# Designing a minibinder against a DUF433 protein

The target was a DUF433 domain-containing protein from unclassified Cyanobacteriota.

Target sequence, possibly a single domain: MQPFTRITCDSEFMAGKPCIRHLPITVETIISMMASHYSTAEIRQTYPELEEADFKEVIAYAKWRIQETNPIDIGNKKVEKICESAT

Starting minibinder: SLLSKKEMAKFLKKYAKDLKNVFLKVLSSEDFSPDTALDELTDEIYDIVNVRKGENFSKKEIDQAVRAYFVIVVVYLPQ

Folding the sequences together gives this model.
């Protein structure tokens, strides 16, 4: 696993969710906004404390997660449940 | 129109390997931009799925699937 200097996982902060530099901004929120067609400029309008390097590390985190994903796991019942729940 | 929940699950199952490979290629590019990367992924997946493999999904449906893959893998699937 590549060390991330701007992503923190602290069990006593935000329920241990990956966050940006101990800000109350989760990596999950940023990923979801990118997936919803938000530009980095638009995300920074909501979260002005975010820096360009933060977005670079969010993408590195996403790449790491995708590298660790087995395509067979996408084809199982977990994904069907996630698709049903996410809507 | 967009893919239904069932159509999305089938798409992701069928093209999981292509999605992984193209995501890793685009996210590893030296010219990578967070603002254009998902659009580039949509274009590449459109070519693979429709042009090379004979499907006829709309660009909007491919975009939906690419973004769903991104969220599902990064946010929802366990480590």
């Amino acid at each position: 696993m590549q060390p991330f200097t701007r992503i923190t996982c602290d069990s006593e902060f935000m329920a241990g969710k990956p966050c940006i530099r101990h800000l109350p901004i989760t990596v999950e929120t940023i990923i979801s906004m990118m997936a919803s067609h938000y530009s980095t400029a638009e995300i920074r309008q909501t979260y002005p404390e975010l820096e360009e390097a933060d977005f670079k590390e969010v993408i590195a985190y996403a790449k790491w997660r995708i590298q660790e994903t087995n395509p067979i796991d996408i084809g199982n019942k977990k994904v069907e449940k996630i698709c049903e729940s996410a809507t | 129109s967009l893919l239904s929940k069932k159509e999305m699950a089938k798409f992701l199952k069928k093209y999981a390997k292509d999605l992984k490979n193209v995501f890793l290629k685009v996210l590893s590019s030296e010219d990578f931009s967070p603002d254009t990367a998902l659009d580039e992924l949509t274009d590449e997946i459109y070519d693979i799925v429709n042009v090379r493999k004979g499907e006829n999904f709309s660009k909007k449906e491919i975009d939906q699937a690419v973004r769903a893959y991104f969220v599902i893998v990064v946010v929802y699937l366990p480590q």

The structures and binding effects described here may be plausible, but all were computed rather than measured.

## The binder's helices and the target's C-terminal region

The first mutant, V73T, left predicted binding about the same. Val73, in the binder's third helix, had packed against target Ile66 and Thr69 and hydrogen-bonded through its backbone to Arg65. Threonine, similar in shape but more polar, only grazed these residues and Ile74. The starting design remained the incumbent.

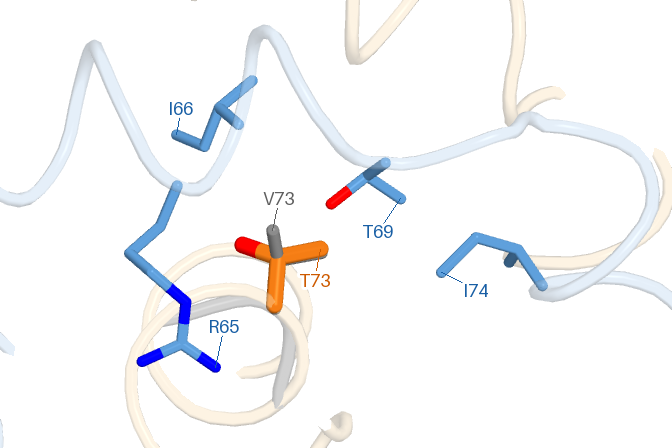
V73T beside target Arg65, Ile66, Thr69 and Ile74, with the old side chain gray, the new one orange and target residues blue. Throughout, dashed lines are the polar contacts of just the one model drawn; the description keeps to bonds found in a majority of the models.

I45M, in the second helix, was also predicted to be neutral and was not kept. Neither isoleucine nor the more flexible methionine made lasting contact with the target.

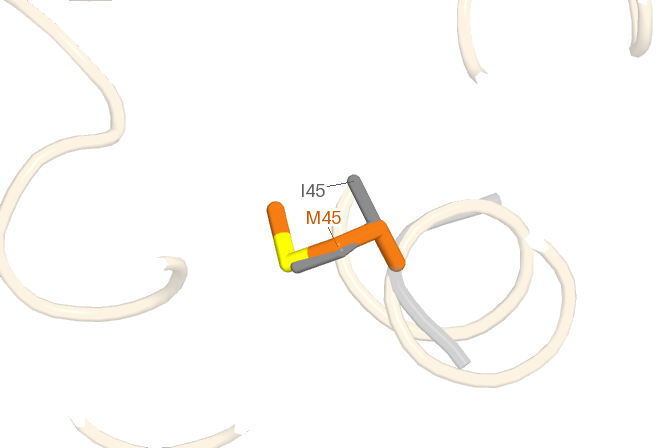
I45M, with no target residue near enough to draw.

A9P produced a predicted gain and became the incumbent. Proline, like alanine, lay against target Glu80 and Cys83. Elsewhere, binder Met8 reached Cys83 and binder Ile72 reached target Val79, while binder Lys5 lost its hydrogen bond to the Glu84 backbone. Proline is often tolerated near the start of a helix, and its rigid ring may have settled the first helix into a closer fit.

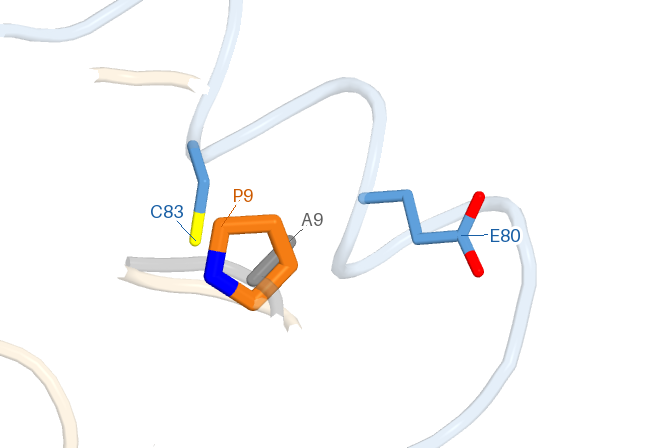
A9P with target Glu80 and Cys83.

E7Q made no appreciable difference to predicted binding and was set aside. It removed a negative charge from the first helix, but neither side chain touched the target consistently.

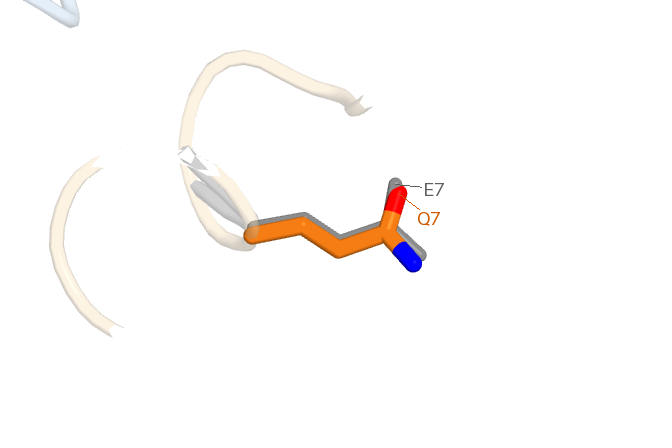
E7Q, with no target residue in drawing range.

## Binder loops and helix flanks

D35I was predicted to destabilize the complex and was rejected. In a binder loop, Asp35 had rested on target Ser39 and Thr40, hydrogen-bonding to the side chain and backbone of Thr40. Isoleucine retained only the packing on Ser39, and neighboring Pro34 shifted from target Phe55 to Thr40. The likely cost was the missing hydrogen bonding, which a hydrocarbon side chain cannot supply.

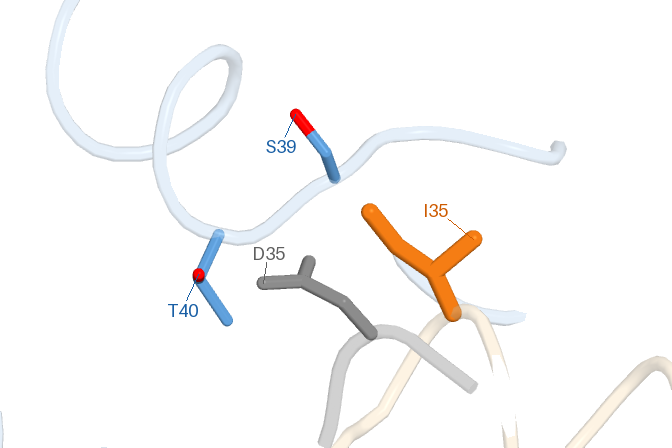
D35I with target Ser39 and Thr40.

L24W brought a predicted loss, so the incumbent stood. Leu24, in the first helix, had packed against target Ile66 and Gln67, whereas tryptophan lay against Lys63 and Gln67. The broad indole ring was probably too bulky to sit comfortably along this target helix.

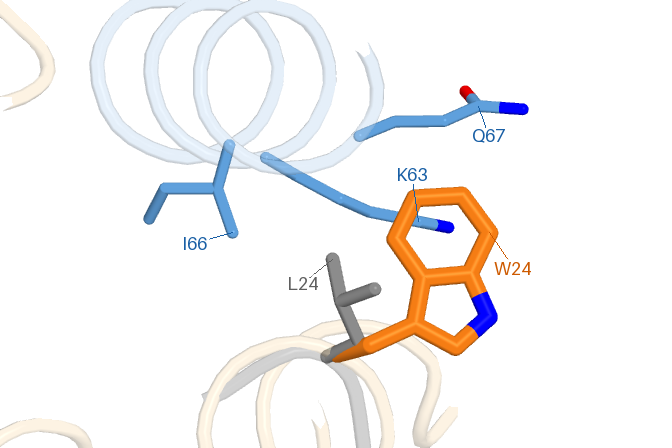
L24W with target Lys63, Ile66 and Gln67.

The L77A mutant was predicted to destabilize the complex and was discarded. Alanine preserved the backbone hydrogen bond from this loop position to target Arg65, but the corresponding bond from binder Val73 disappeared. The leucine side chain may have braced the end of the third helix, keeping its backbone presented to the arginine.

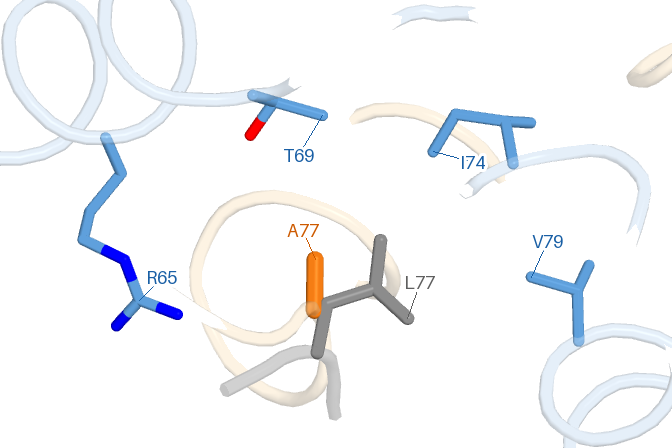
L77A with target Arg65, Thr69, Ile74 and Val79.

L12F gave a predicted loss and was not carried forward. Leu12, in the first helix, had only brushed target Ile74, Val79 and Cys83, while phenylalanine packed against all of them. The contacts did not explain the result, a reminder that more hydrophobic contact need not mean a better fit.

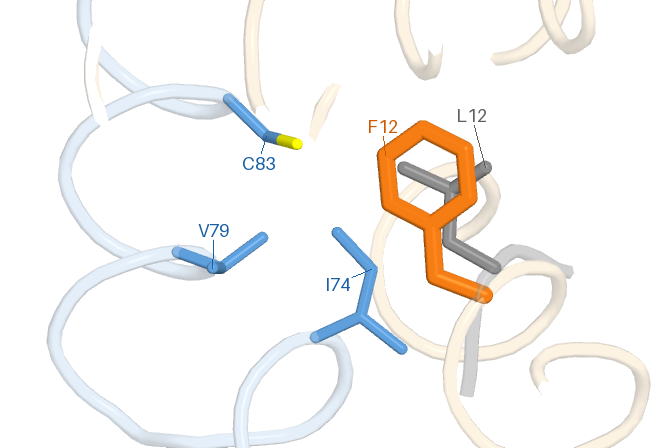
L12F with target Ile74, Val79 and Cys83.

Q79M had essentially no predicted effect and was dropped. At the binder's C-terminus, glutamine and methionine both lay against target Trp64 and Arg65, suggesting that a flexible chain of this length served with or without an amide.

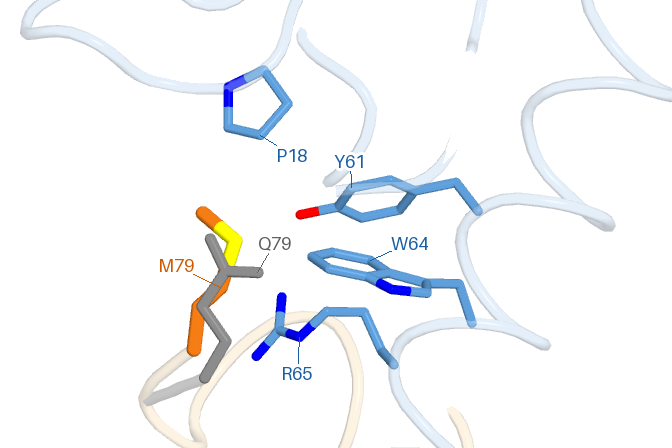
Q79M with target Pro18, Tyr61, Trp64 and Arg65.

With Y76L, predicted binding again held steady, as did the incumbent. Leucine preserved the third helix's packing on target Ile82, although the backbone hydrogen bond from Tyr76 to target Lys78 was lost. Binder Val74 gained contact with Arg65 and Ile66, and binder Pro34 moved from Phe55 to Thr40. An aliphatic side chain apparently covered Ile82 adequately.

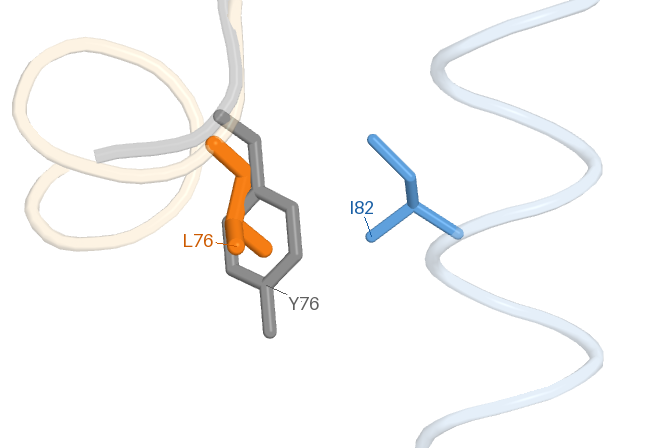
Y76L with target Ile82.

## The surface around target Ile66

Y69K caused a large predicted loss and was rejected. Tyr69, in the third helix, had spanned target Ile66 and Ile74, but lysine reached only Ile74. Binder Lys20 also lost its packing and hydrogen bonding with target Gln67. A slender, charged side chain was probably a poor substitute for a flat ring on this hydrophobic patch.

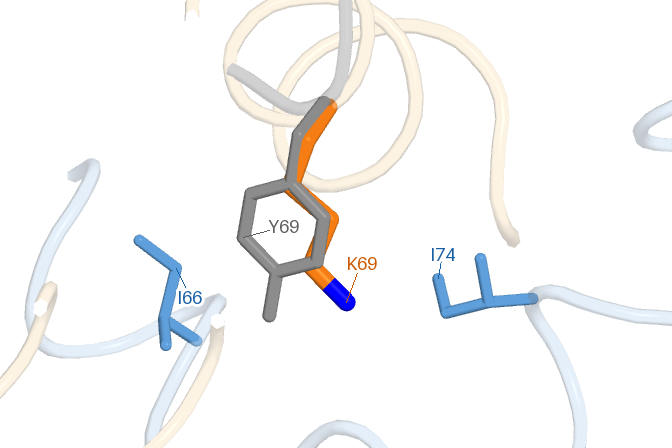
Y69K with target Ile66 and Ile74.

F23V was predicted to stabilize the complex and joined A9P in the incumbent. Phe23, in the first helix, had packed on target Ile66; valine touched both Ile66 and Lys63. Binder Leu24 moved from Ile66 to Lys63, and the backbones of binder Leu27 and Glu30 formed hydrogen bonds to target Lys63 and Lys56, respectively. In exchange, binder Ser28 lost its bond to Lys63 and Asp35 its contact with Ser39. The smaller side chain may have let the helix and following loop settle more favorably against the target.

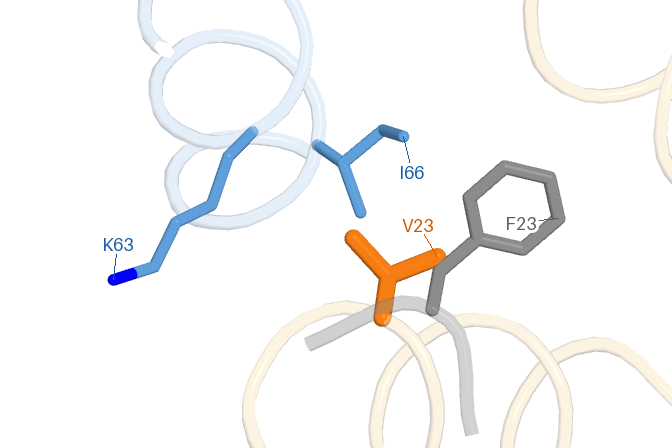
F23V with target Lys63 and Ile66.

Y69H was about neutral in the predictions and was not adopted. Histidine spanned target Ile66 and Ile74 as tyrosine had. Set beside the lysine mutant, this suggested that a flat ring mattered more than the tyrosine hydroxyl.

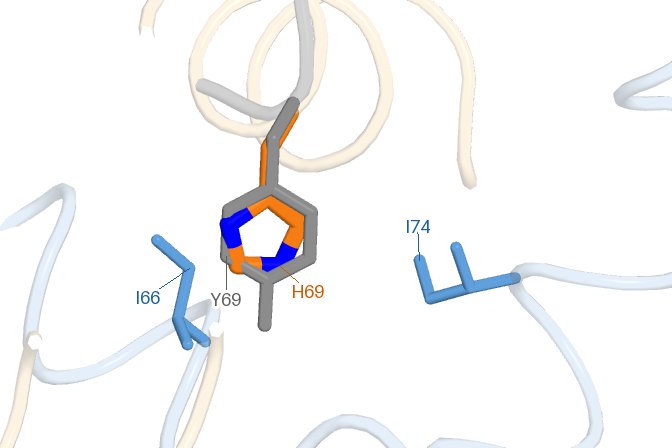
Y69H with target Ile66 and Ile74.

A large predicted loss followed from F70Y, which was discarded. Phe70, in the third helix, had packed on target Ala62 and Ile66, and tyrosine added Ile31. However, binder Val23, Leu24 and Leu27 lost their interactions with target Lys63, while Leu24, Ser28 and Asp35 regained contacts they had made before F23V. The added hydroxyl probably fitted badly in these nonpolar surroundings, where burying it would cost hydrogen bonds to water.

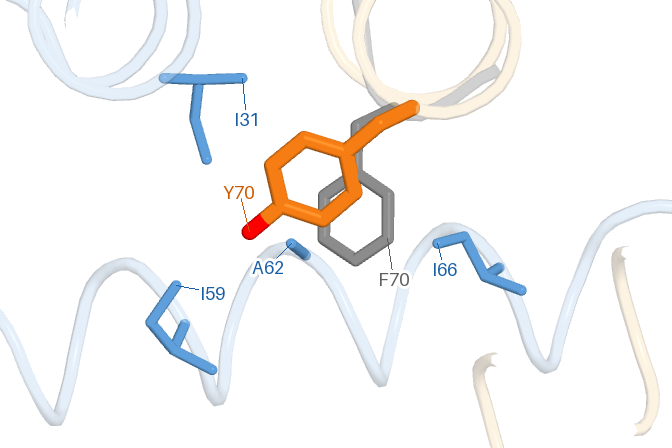
F70Y with target Ile31, Ile59, Ala62 and Ile66.

V73W was predicted to destabilize the complex greatly and was not kept. In the incumbent, Val73 packed on target Arg65 and Ile66. Tryptophan retained the backbone bond to Arg65 and spread across Ile66, Thr69, Asp73 and Ile74. Binder Phe70 and Leu77 gained packing, but binder Lys20 left Ile66, and Leu27 and Tyr76 lost their backbone bonds to target Lys63 and Lys78. Since threonine had been tolerated, excess bulk was the likely problem.

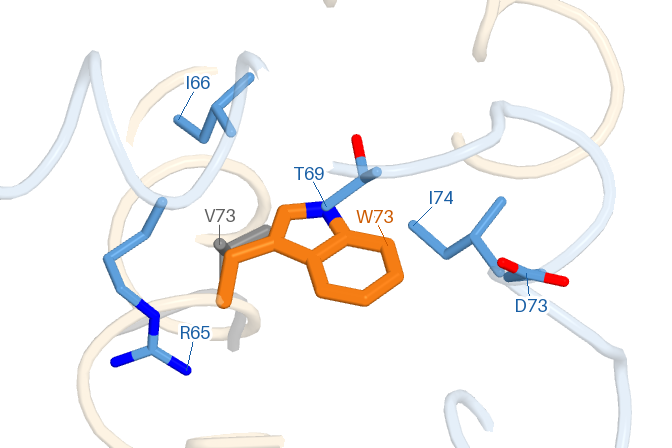
V73W with target Arg65, Ile66, Thr69, Asp73 and Ile74.

V74I left the prediction little changed, and valine stayed. Isoleucine maintained the third helix's contact with target Ile31 and Ala62, and packed on Arg65 where valine had made a backbone hydrogen bond. Binder Phe70 reached Ile31, and Ser28 replaced Leu27 in bonding to target Lys63. The site seemed to accommodate an extra carbon without rewarding it.

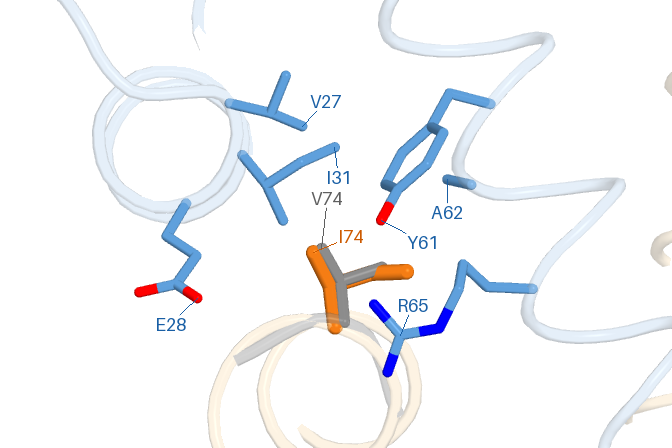
V74I with target Val27, Glu28, Ile31, Tyr61, Ala62 and Arg65.

## Around target Lys56, Lys63 and Gln67

L24A yielded neither a predicted gain nor a loss and was set aside. Leucine had packed on target Lys63 and Gln67, which alanine scarcely reached. New hydrogen bonds, from the binder's Lys20 backbone to Gln67 and from its Gln79 to target Tyr61, may have compensated. Together with L24W, this implied that position 24 tolerated trimming better than enlargement.

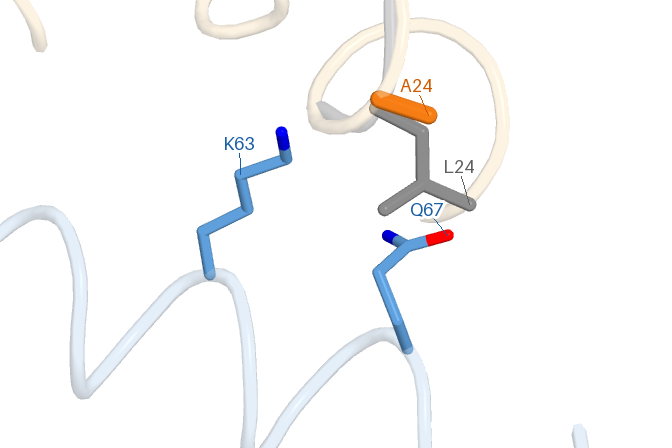
L24A with target Lys63 and Gln67.

E30R was predicted to bind about as well as the incumbent, which it did not replace. The backbone of Glu30, in the loop after the first helix, had hydrogen-bonded to target Lys56; arginine made no persistent contact. Neither that bond nor the negative charge appeared essential.

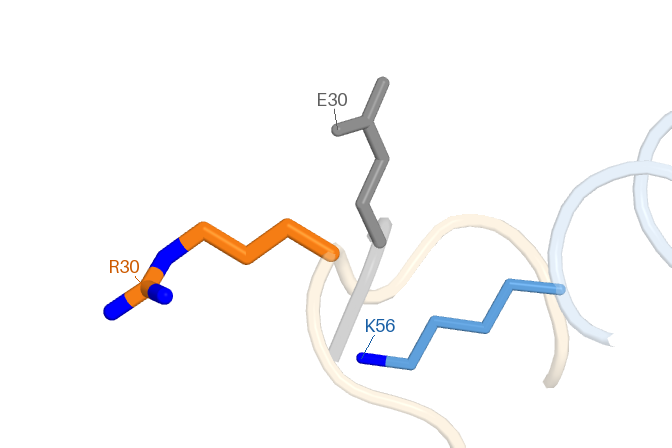
E30R with target Lys56.

Y69W resulted in a large predicted loss and was rejected. Tryptophan still spanned target Ile66 and Ile74, but binder Lys20 lost its hold on Gln67, as it had in Y69K, and binder Val23 left Lys63. Binder Leu24, Ser28 and Asp35 recovered their older contacts. The fused rings probably crowded the first helix, so this position seemed to need a ring of modest size.

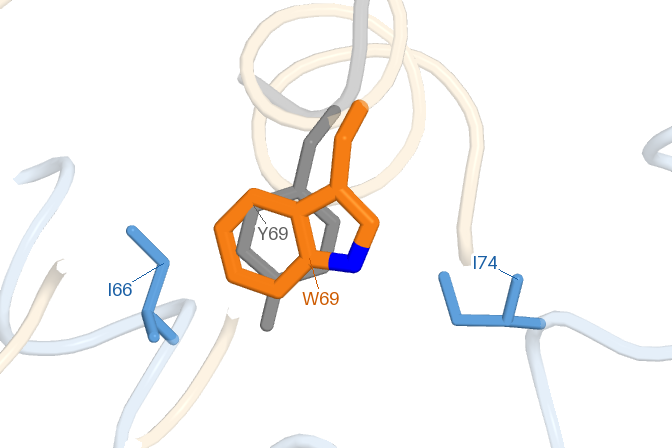
Y69W with target Ile66 and Ile74.

## The interface as a whole

The best design carried A9P and F23V. It showed a large predicted gain over the starting design, and its interface was modelled with confidence.

Final sequence: SLLSKKEMPKFLKKYAKDLKNVVLKVLSSEDFSPDTALDELTDEIYDIVNVRKGENFSKKEIDQAVRAYFVIVVVYLPQ

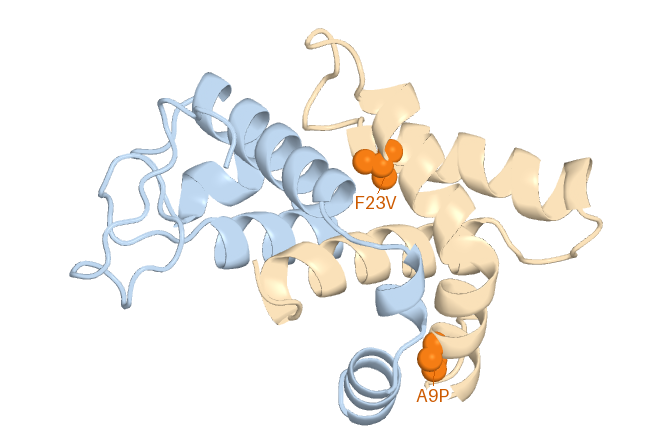
The final complex, with the target pale blue, the binder pale orange and the side chains that differ from the start as orange spheres.

The predictions favored closely fitted nonpolar side chains around target Ile66: valine over phenylalanine at binder position 23, tyrosine or histidine at 69, phenylalanine at 70, and a small branched residue at 73. Valine or isoleucine at 74 covered target Ile31 and Ala62. Toward the target's C-terminus, proline was preferred at 9, and either tyrosine or leucine at 76 suited Ile82.

Polar interactions surrounded this core. The predictions favored the hydrogen-bonding Asp35 against target Thr40, and leucine over alanine at 77, where the binder's backbone met Arg65. Binder Lys20 bonded to the backbone of target Gln67 and Thr69, and binder Asp63 and Arg67 to target His37, although these positions were never varied. Binder positions 7, 30, 45 and 79 tolerated the changes tried.

The predictions argued against phenylalanine at 12, tryptophan at 24, 69 or 73, lysine at 69, a hydroxyl on the ring at 70, and isoleucine at 35. Overall, they favored side chains sized to let the first and third helices rest on the target together.